The target is a bacterial NACHT-NTPase and P-loop NTPases N-terminal domain-containing protein.

Target sequence: MVDIATIIAAIGAATSAIELFDKMADQIERFITKRPTPDVPKEHRLKIEKSDADIVASSHGQVVQRITAQDLVNLPPSQLQHIKVLEQSMENHYAVWSQVYPQLALMDSPVQKARVEQQLRGIVVGMKGDLEGILSFLESCGIHLDDHYMHIRHLVGQQ

Starting minibinder sequence: SEEEKEEAKKEAEELAELGFEALEKGGNNPNLAQQYILLGILIAKYVPKEKLEEMYEKGKEVIKDEEFKKMLEEAYEEMKKQQEEEKKKQ

All structures and binding changes described here were computed, not measured.

## Mutant 1: Ile43Ser

The Ile43Ser mutant was predicted to be a far weaker binder than the starting sequence, which remained the working design. Ile43, on binder helix 2, had rested against target Gln103, and with serine there the binder could not be placed reliably. The small polar side chain probably gave up necessary hydrophobic packing.

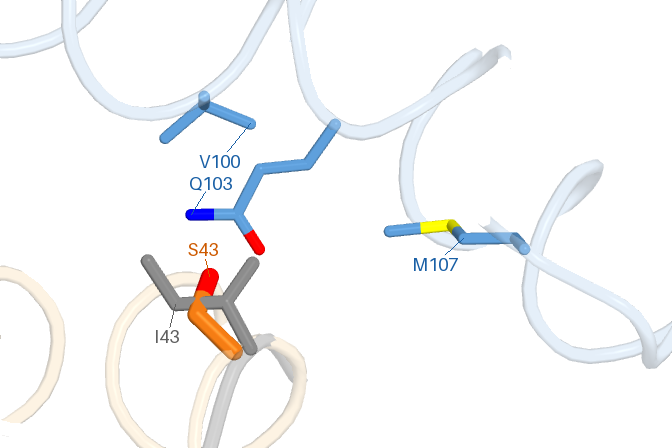
Ile43Ser laid onto the earlier design's pose, with the old side chain in gray, the new one in orange, and target Val100, Gln103 and Met107 in blue. Only one of the repeated predictions is pictured each time, with dashes for its possible hydrogen bonds; some don't hold up in repeat predictions, and the text doesn't count them.

## Mutant 2: Gln82Tyr

Gln82Tyr lowered the binder's predicted affinity and was dropped. Gln82, on binder helix 4, had only grazed target Ser109 and Gln112, yet the mutant had no dependable binding mode. A rigid aromatic ring may have been hard to accommodate at this edge of the interface.

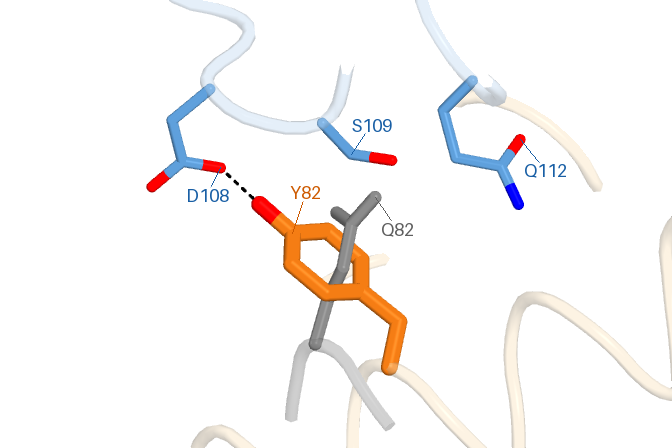
Gln82Tyr with target Asp108, Ser109 and Gln112.

## Mutant 3: Glu11Gln

With Glu11Gln, binding was expected to stay about level with the working design, so glutamate was retained. From binder helix 1, either side chain lay against target Gln99 and hydrogen-bonded to target Gln103. Since the neutral amide did the same job, the negative charge seemed to contribute little.

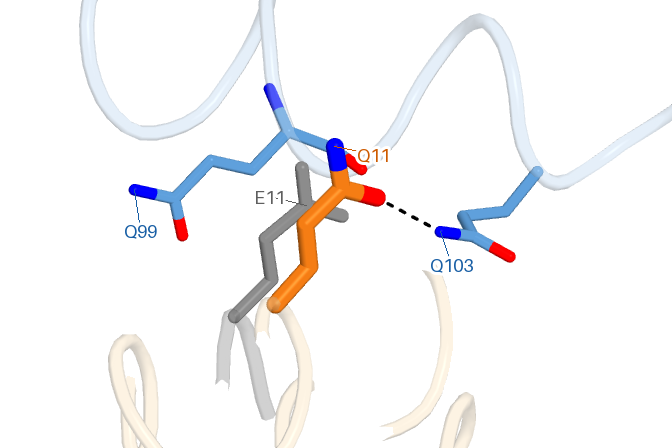
Glu11Gln with target Gln99 and Gln103.

## Mutant 4: Tyr36Gln

Introducing Tyr36Gln gave an improvement in predicted binding, and this mutant became the working design. Glutamine preserved the contact that tyrosine had made from binder helix 2 to target Val96, while binder Leu32, a turn away, gained a contact with target Asn92. Replacing the bulky ring with a slimmer, flexible side chain may have let this end of the helix settle against the target.

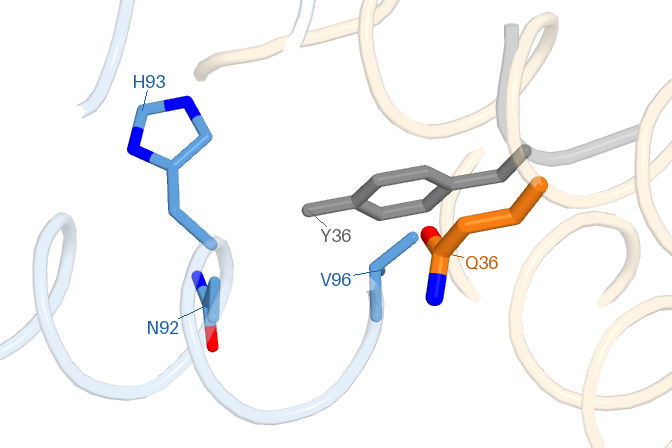
Tyr36Gln with target Asn92, His93 and Val96.

## Mutant 5: Lys89Leu

The Lys89Leu mutant was modelled as a much weaker binder than the working design and was discarded. Lys89, near the end of binder helix 4, had only brushed target Asp108, and the mutant yielded no trustworthy complex. Lost attraction between lysine and aspartate could have contributed, but so marginal a contact did not explain the size of the drop.

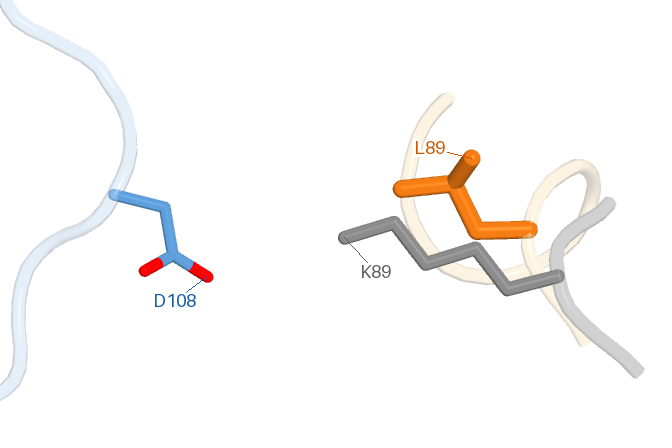
Lys89Leu laid onto the earlier design's pose, with target Asp108.

## Mutant 6: Gln35Leu + Leu39Phe

Gln35Leu + Leu39Phe rendered the binder far less potent in the prediction, and neither substitution was kept. On binder helix 2, Gln35 had hydrogen-bonded to target Gln119, and Leu39 had nestled among target Val100, Val116 and Gln119. The mutant's position on the target was uncertain. A leucine side chain cannot make glutamine's hydrogen bond, and phenylalanine may have crowded the valines, so either change could have been responsible.

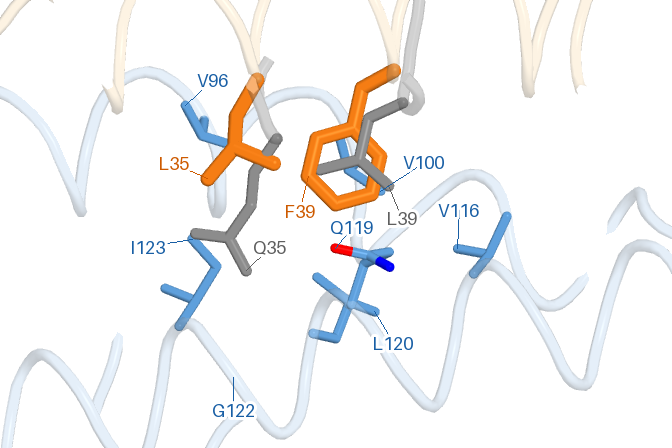
Gln35Leu + Leu39Phe with target Val96, Val100, Val116, Gln119, Leu120, Gly122 and Ile123.

## Mutant 7: Leu32Ala

With Leu32Ala, binding was expected to fall sharply relative to the working design, which kept its leucine. Binder Leu32 had leaned on target Asn92 and His93, and trimming it left no well-defined docking arrangement. Alanine suits a helix, so the likelier problem was that its methyl group could not reach that surface.

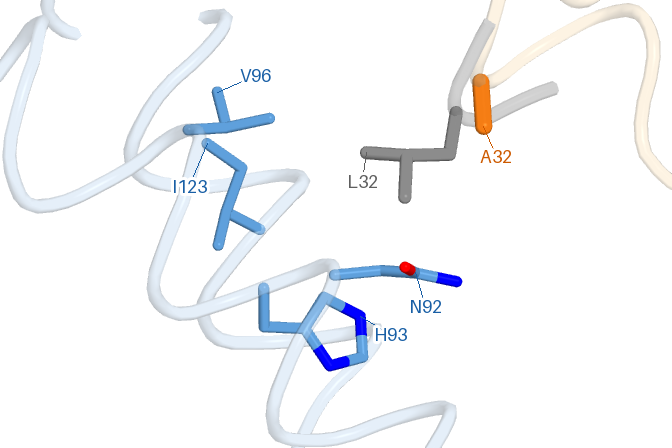
Leu32Ala with target Asn92, His93, Val96 and Ile123.

## Mutant 8: Leu32Ala + Leu39Phe

Introducing Leu32Ala + Leu39Phe brought a steep decline in predicted binding, and the pair was rejected. Binder Leu32 had covered target Asn92 and His93, and binder Leu39 had met target Val100, Val116 and Gln119, but the replacements could not be located with confidence. Because Leu32Ala was already very damaging alone, the result showed only that Leu39Phe did not rescue it.

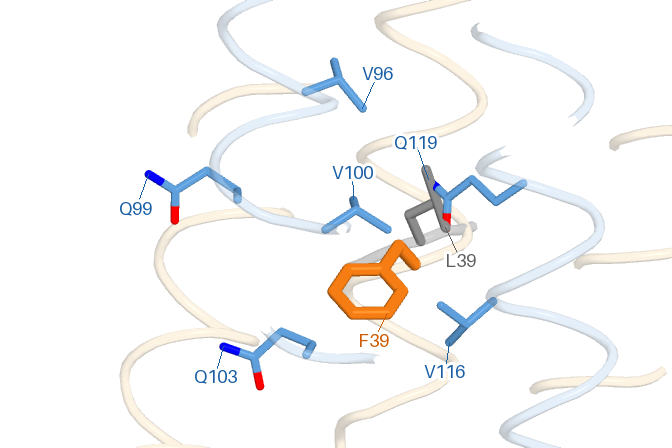
Leu39Phe with target Val96, Gln99, Val100, Gln103, Val116 and Gln119.

## Mutant 9: Glu11Val

The Glu11Val mutant was predicted to be a stronger binder than the working design and replaced it. Binder Glu11 had been hydrogen-bonding to target Gln103, whereas valine gave up that bond and sat against target Gln99. An exposed hydrogen bond competes with water and often yields little net benefit. A compact nonpolar contact was plausibly worth more, which would also fit the lack of change with polar glutamine here.

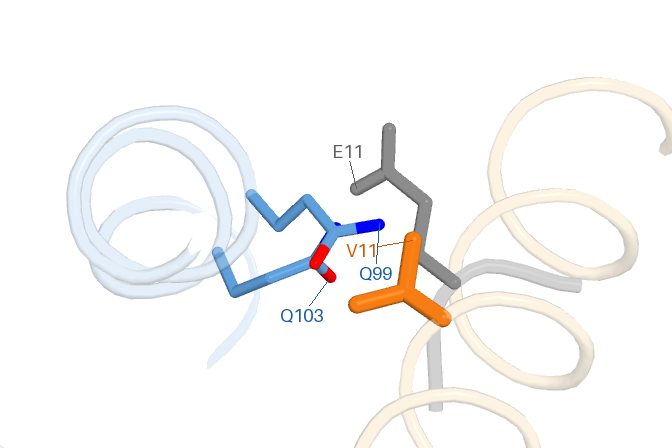
Glu11Val with target Gln99 and Gln103.

## Mutant 10: Leu38Phe

Leu38Phe weakened the binder's computed affinity and was not adopted. Both side chains reached from binder helix 2 to target Gln119, so the ring found no new partner. Meanwhile, a backbone hydrogen bond between binder Glu74 and target Arg115 disappeared, suggesting that the added bulk had shifted the neighbouring interface.

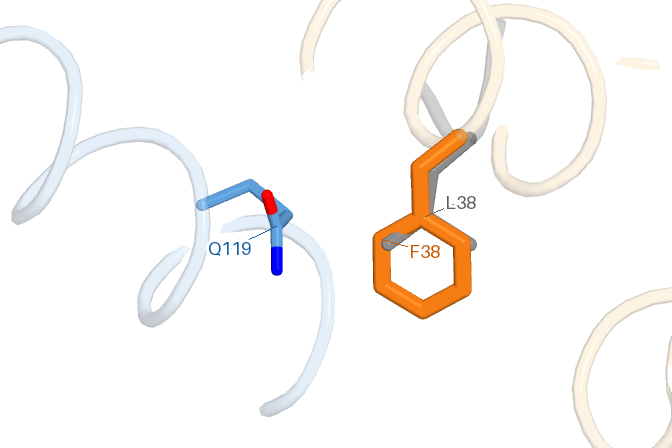
Leu38Phe with target Gln119.

## Mutant 11: Leu18Gln + Ile43Leu

With Leu18Gln + Ile43Leu, binding was expected to increase greatly, and both substitutions entered the working design. Binder Ile43 had been touching target Gln103 and Met107, and leucine kept those partners while also reaching target Val100. On binder helix 1, Leu18 had made no consistent contact, and Gln18 just skimmed target Gln99.

The interface also rearranged elsewhere. Binder Ala75 gained a backbone hydrogen bond with target Gln112, and binder Glu78 settled against the same residue. Binder Leu15 left target Val96, and the backbone hydrogen bonds linking binder Leu42 to target Gln112 and binder Glu74 to target Arg115 were lost.

Leucine branches farther from the backbone than isoleucine and favors a helix more, so it may have fitted this hydrophobic patch better. Neither substitution was tested alone, however, and the credit belonged to the pair.

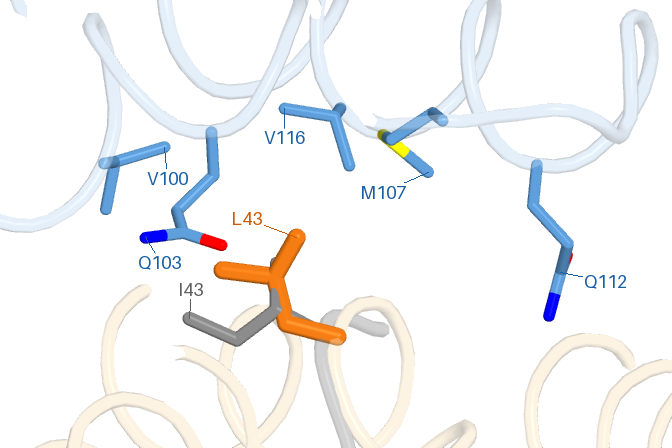
Ile43Leu with target Val100, Gln103, Met107, Gln112 and Val116.

## Mutant 12: Leu32Phe

Introducing Leu32Phe led to a decline in modelled binding, so leucine stayed. The ring retained leucine's contacts with target Asn92, His93 and Val96 and added target Ile123. However, binder Gln35 lost its hydrogen bonds to the side chain and backbone of target Gln119, and binder Leu15 slipped from target Gln99 to Val96. Together with Leu32Ala, this suggested a preferred size: long enough to reach the target, but not so bulky as to displace neighbouring interactions.

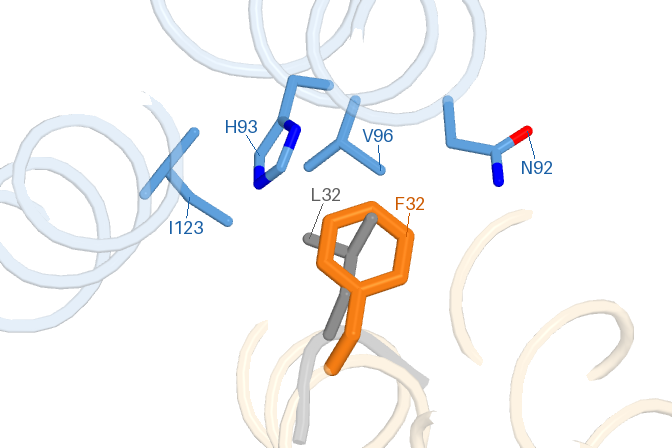
Leu32Phe with target Asn92, His93, Val96 and Ile123.

## Mutant 13: Ala75Ser

The Ala75Ser mutant was essentially no different from the working design in predicted binding and was set aside. Ala75, on binder helix 4, had formed a backbone hydrogen bond with target Gln112, while serine made only glancing contact with target Gln112 and Arg115. Binder Gln82 came to rest on target Gln112, perhaps offsetting the loss.

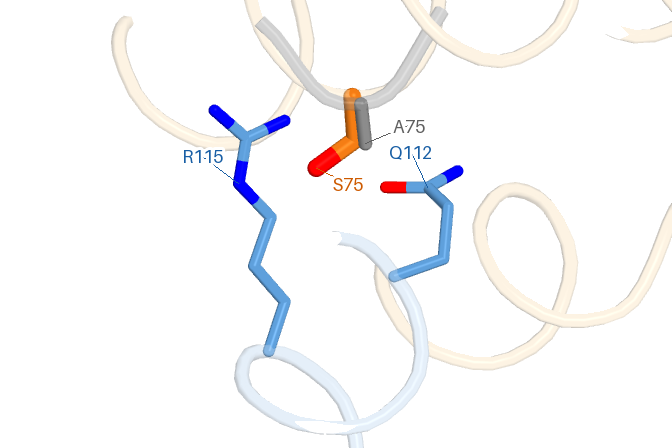
Ala75Ser with target Gln112 and Arg115.

## Mutant 14: Lys45Ser

Lys45Ser left the binder's computed affinity about where it was and was not carried forward. Lys45, in a binder loop, had formed a salt bridge with Asp108 in a target loop, whereas serine had no lasting contact. The ion pair apparently added little, as is common when charged groups can be solvated by water instead.

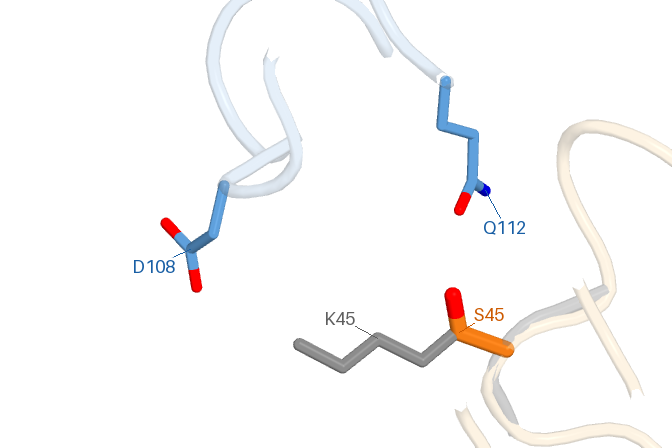
Lys45Ser with target Asp108 and Gln112.

## Mutant 15: Glu7Asp + Gln82Met

With Glu7Asp + Gln82Met, binding was expected to hold roughly steady, and the working design stood. On binder helix 1, the shorter Asp7 lost glutamate's faint contact with target Gln103. Binder Met82 pressed against target Ser109 and Gln112, which glutamine had only grazed, but binder Ala75 lost its backbone hydrogen bond with target Gln112. These changes may have cancelled out. Flexible methionine seemed easier to accommodate than tyrosine had been, although it was tested alongside another substitution and in a later design.

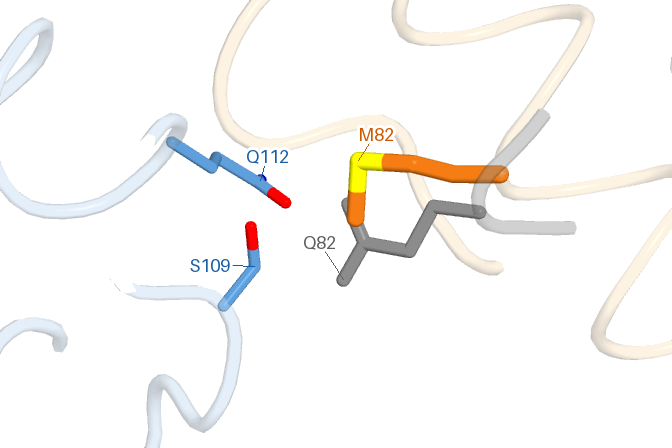
Gln82Met with target Ser109 and Gln112.

## Mutant 16: Leu42Tyr

Introducing Leu42Tyr produced no real shift in predicted binding, and leucine was retained. From binder helix 2, tyrosine kept leucine's contacts with target Arg115 and Val116 and extended to Gln119. Binder Gln18 gained a hydrogen bond to target Gln99, and binder Leu43 reached target Val116. In exchange, binder Ala75 and Glu78 lost their interactions with target Gln112, so the ring appeared to redistribute contacts without a net benefit.

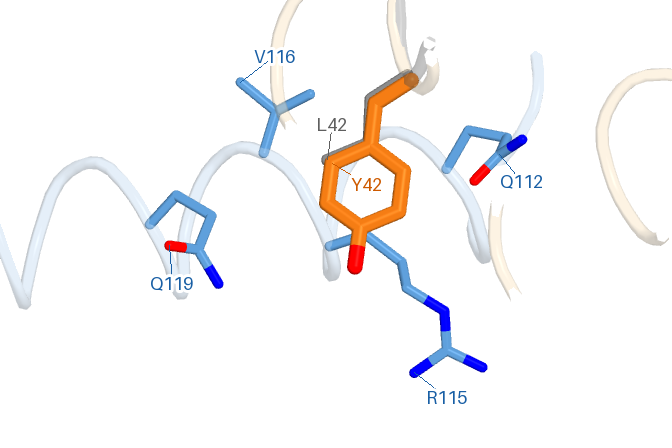
Leu42Tyr with target Gln112, Arg115, Val116 and Gln119.

## Mutant 17: Ile41Gln + Met79Glu

The Ile41Gln + Met79Glu mutant was predicted to bind far more weakly than the working design and was discarded. Ile41, on binder helix 2, had no persistent target contact, and Met79, on binder helix 4, scarcely met target Gln112, yet no convincing complex emerged for the mutant. Interface contacts did not account for this. Polar or charged replacements for these hydrophobic residues may have disturbed the binder's own core, though their separate effects were unknown.

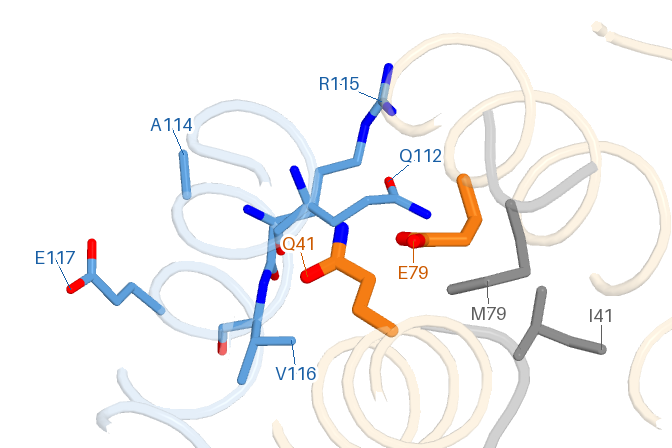
Ile41Gln + Met79Glu laid onto the earlier design's pose, with target Gln112, Ala114, Arg115, Val116 and Glu117.

## The final design and what the target favors

The best design overall was mutant 11, which carried Glu11Val + Leu18Gln + Tyr36Gln + Ile43Leu. It was predicted to bind far better than the start, with a confidently modelled interface.

Final sequence: SEEEKEEAKKVAEELAEQGFEALEKGGNNPNLAQQQILLGILLAKYVPKEKLEEMYEKGKEVIKDEEFKKMLEEAYEEMKKQQEEEKKKQ

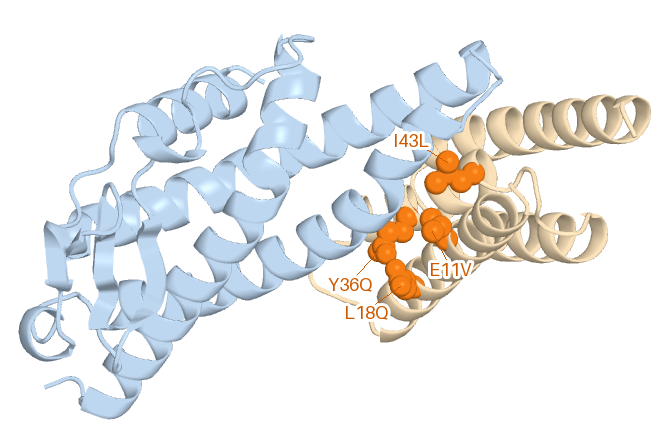
The whole final complex, with the target in pale blue, the binder in pale orange and the side chains that differ from the start as orange spheres.

The predictions favored an interface carried by binder helix 2 and its medium-sized aliphatic side chains. Binder Leu32 lay against target Asn92, His93 and Val96, binder Leu39 against target Val100, Val116 and Gln119, and binder Leu43 against target Val100, Gln103 and Met107. Target Gln119 received both packing from binder Leu38 and hydrogen bonds from binder Gln35. The evidence for binder positions 35 and 39 was less direct, since they were changed only in double mutants.

Around this centre, the predictions preferred glutamine to tyrosine at binder position 36, a small nonpolar residue at 11, and glutamine at 18 together with leucine at 43. Binder position 42 accepted leucine or tyrosine, and 45 and 75 tolerated serine.

They disfavored small side chains at binder positions 32 and 43, aromatic rings at 32, 38 and 82, leucine in place of Lys89, and joint polar replacement of Ile41 and Met79. Overall, they favored hydrophobic side chains that filled the available space while leaving the hydrogen bonds to target Gln119 intact.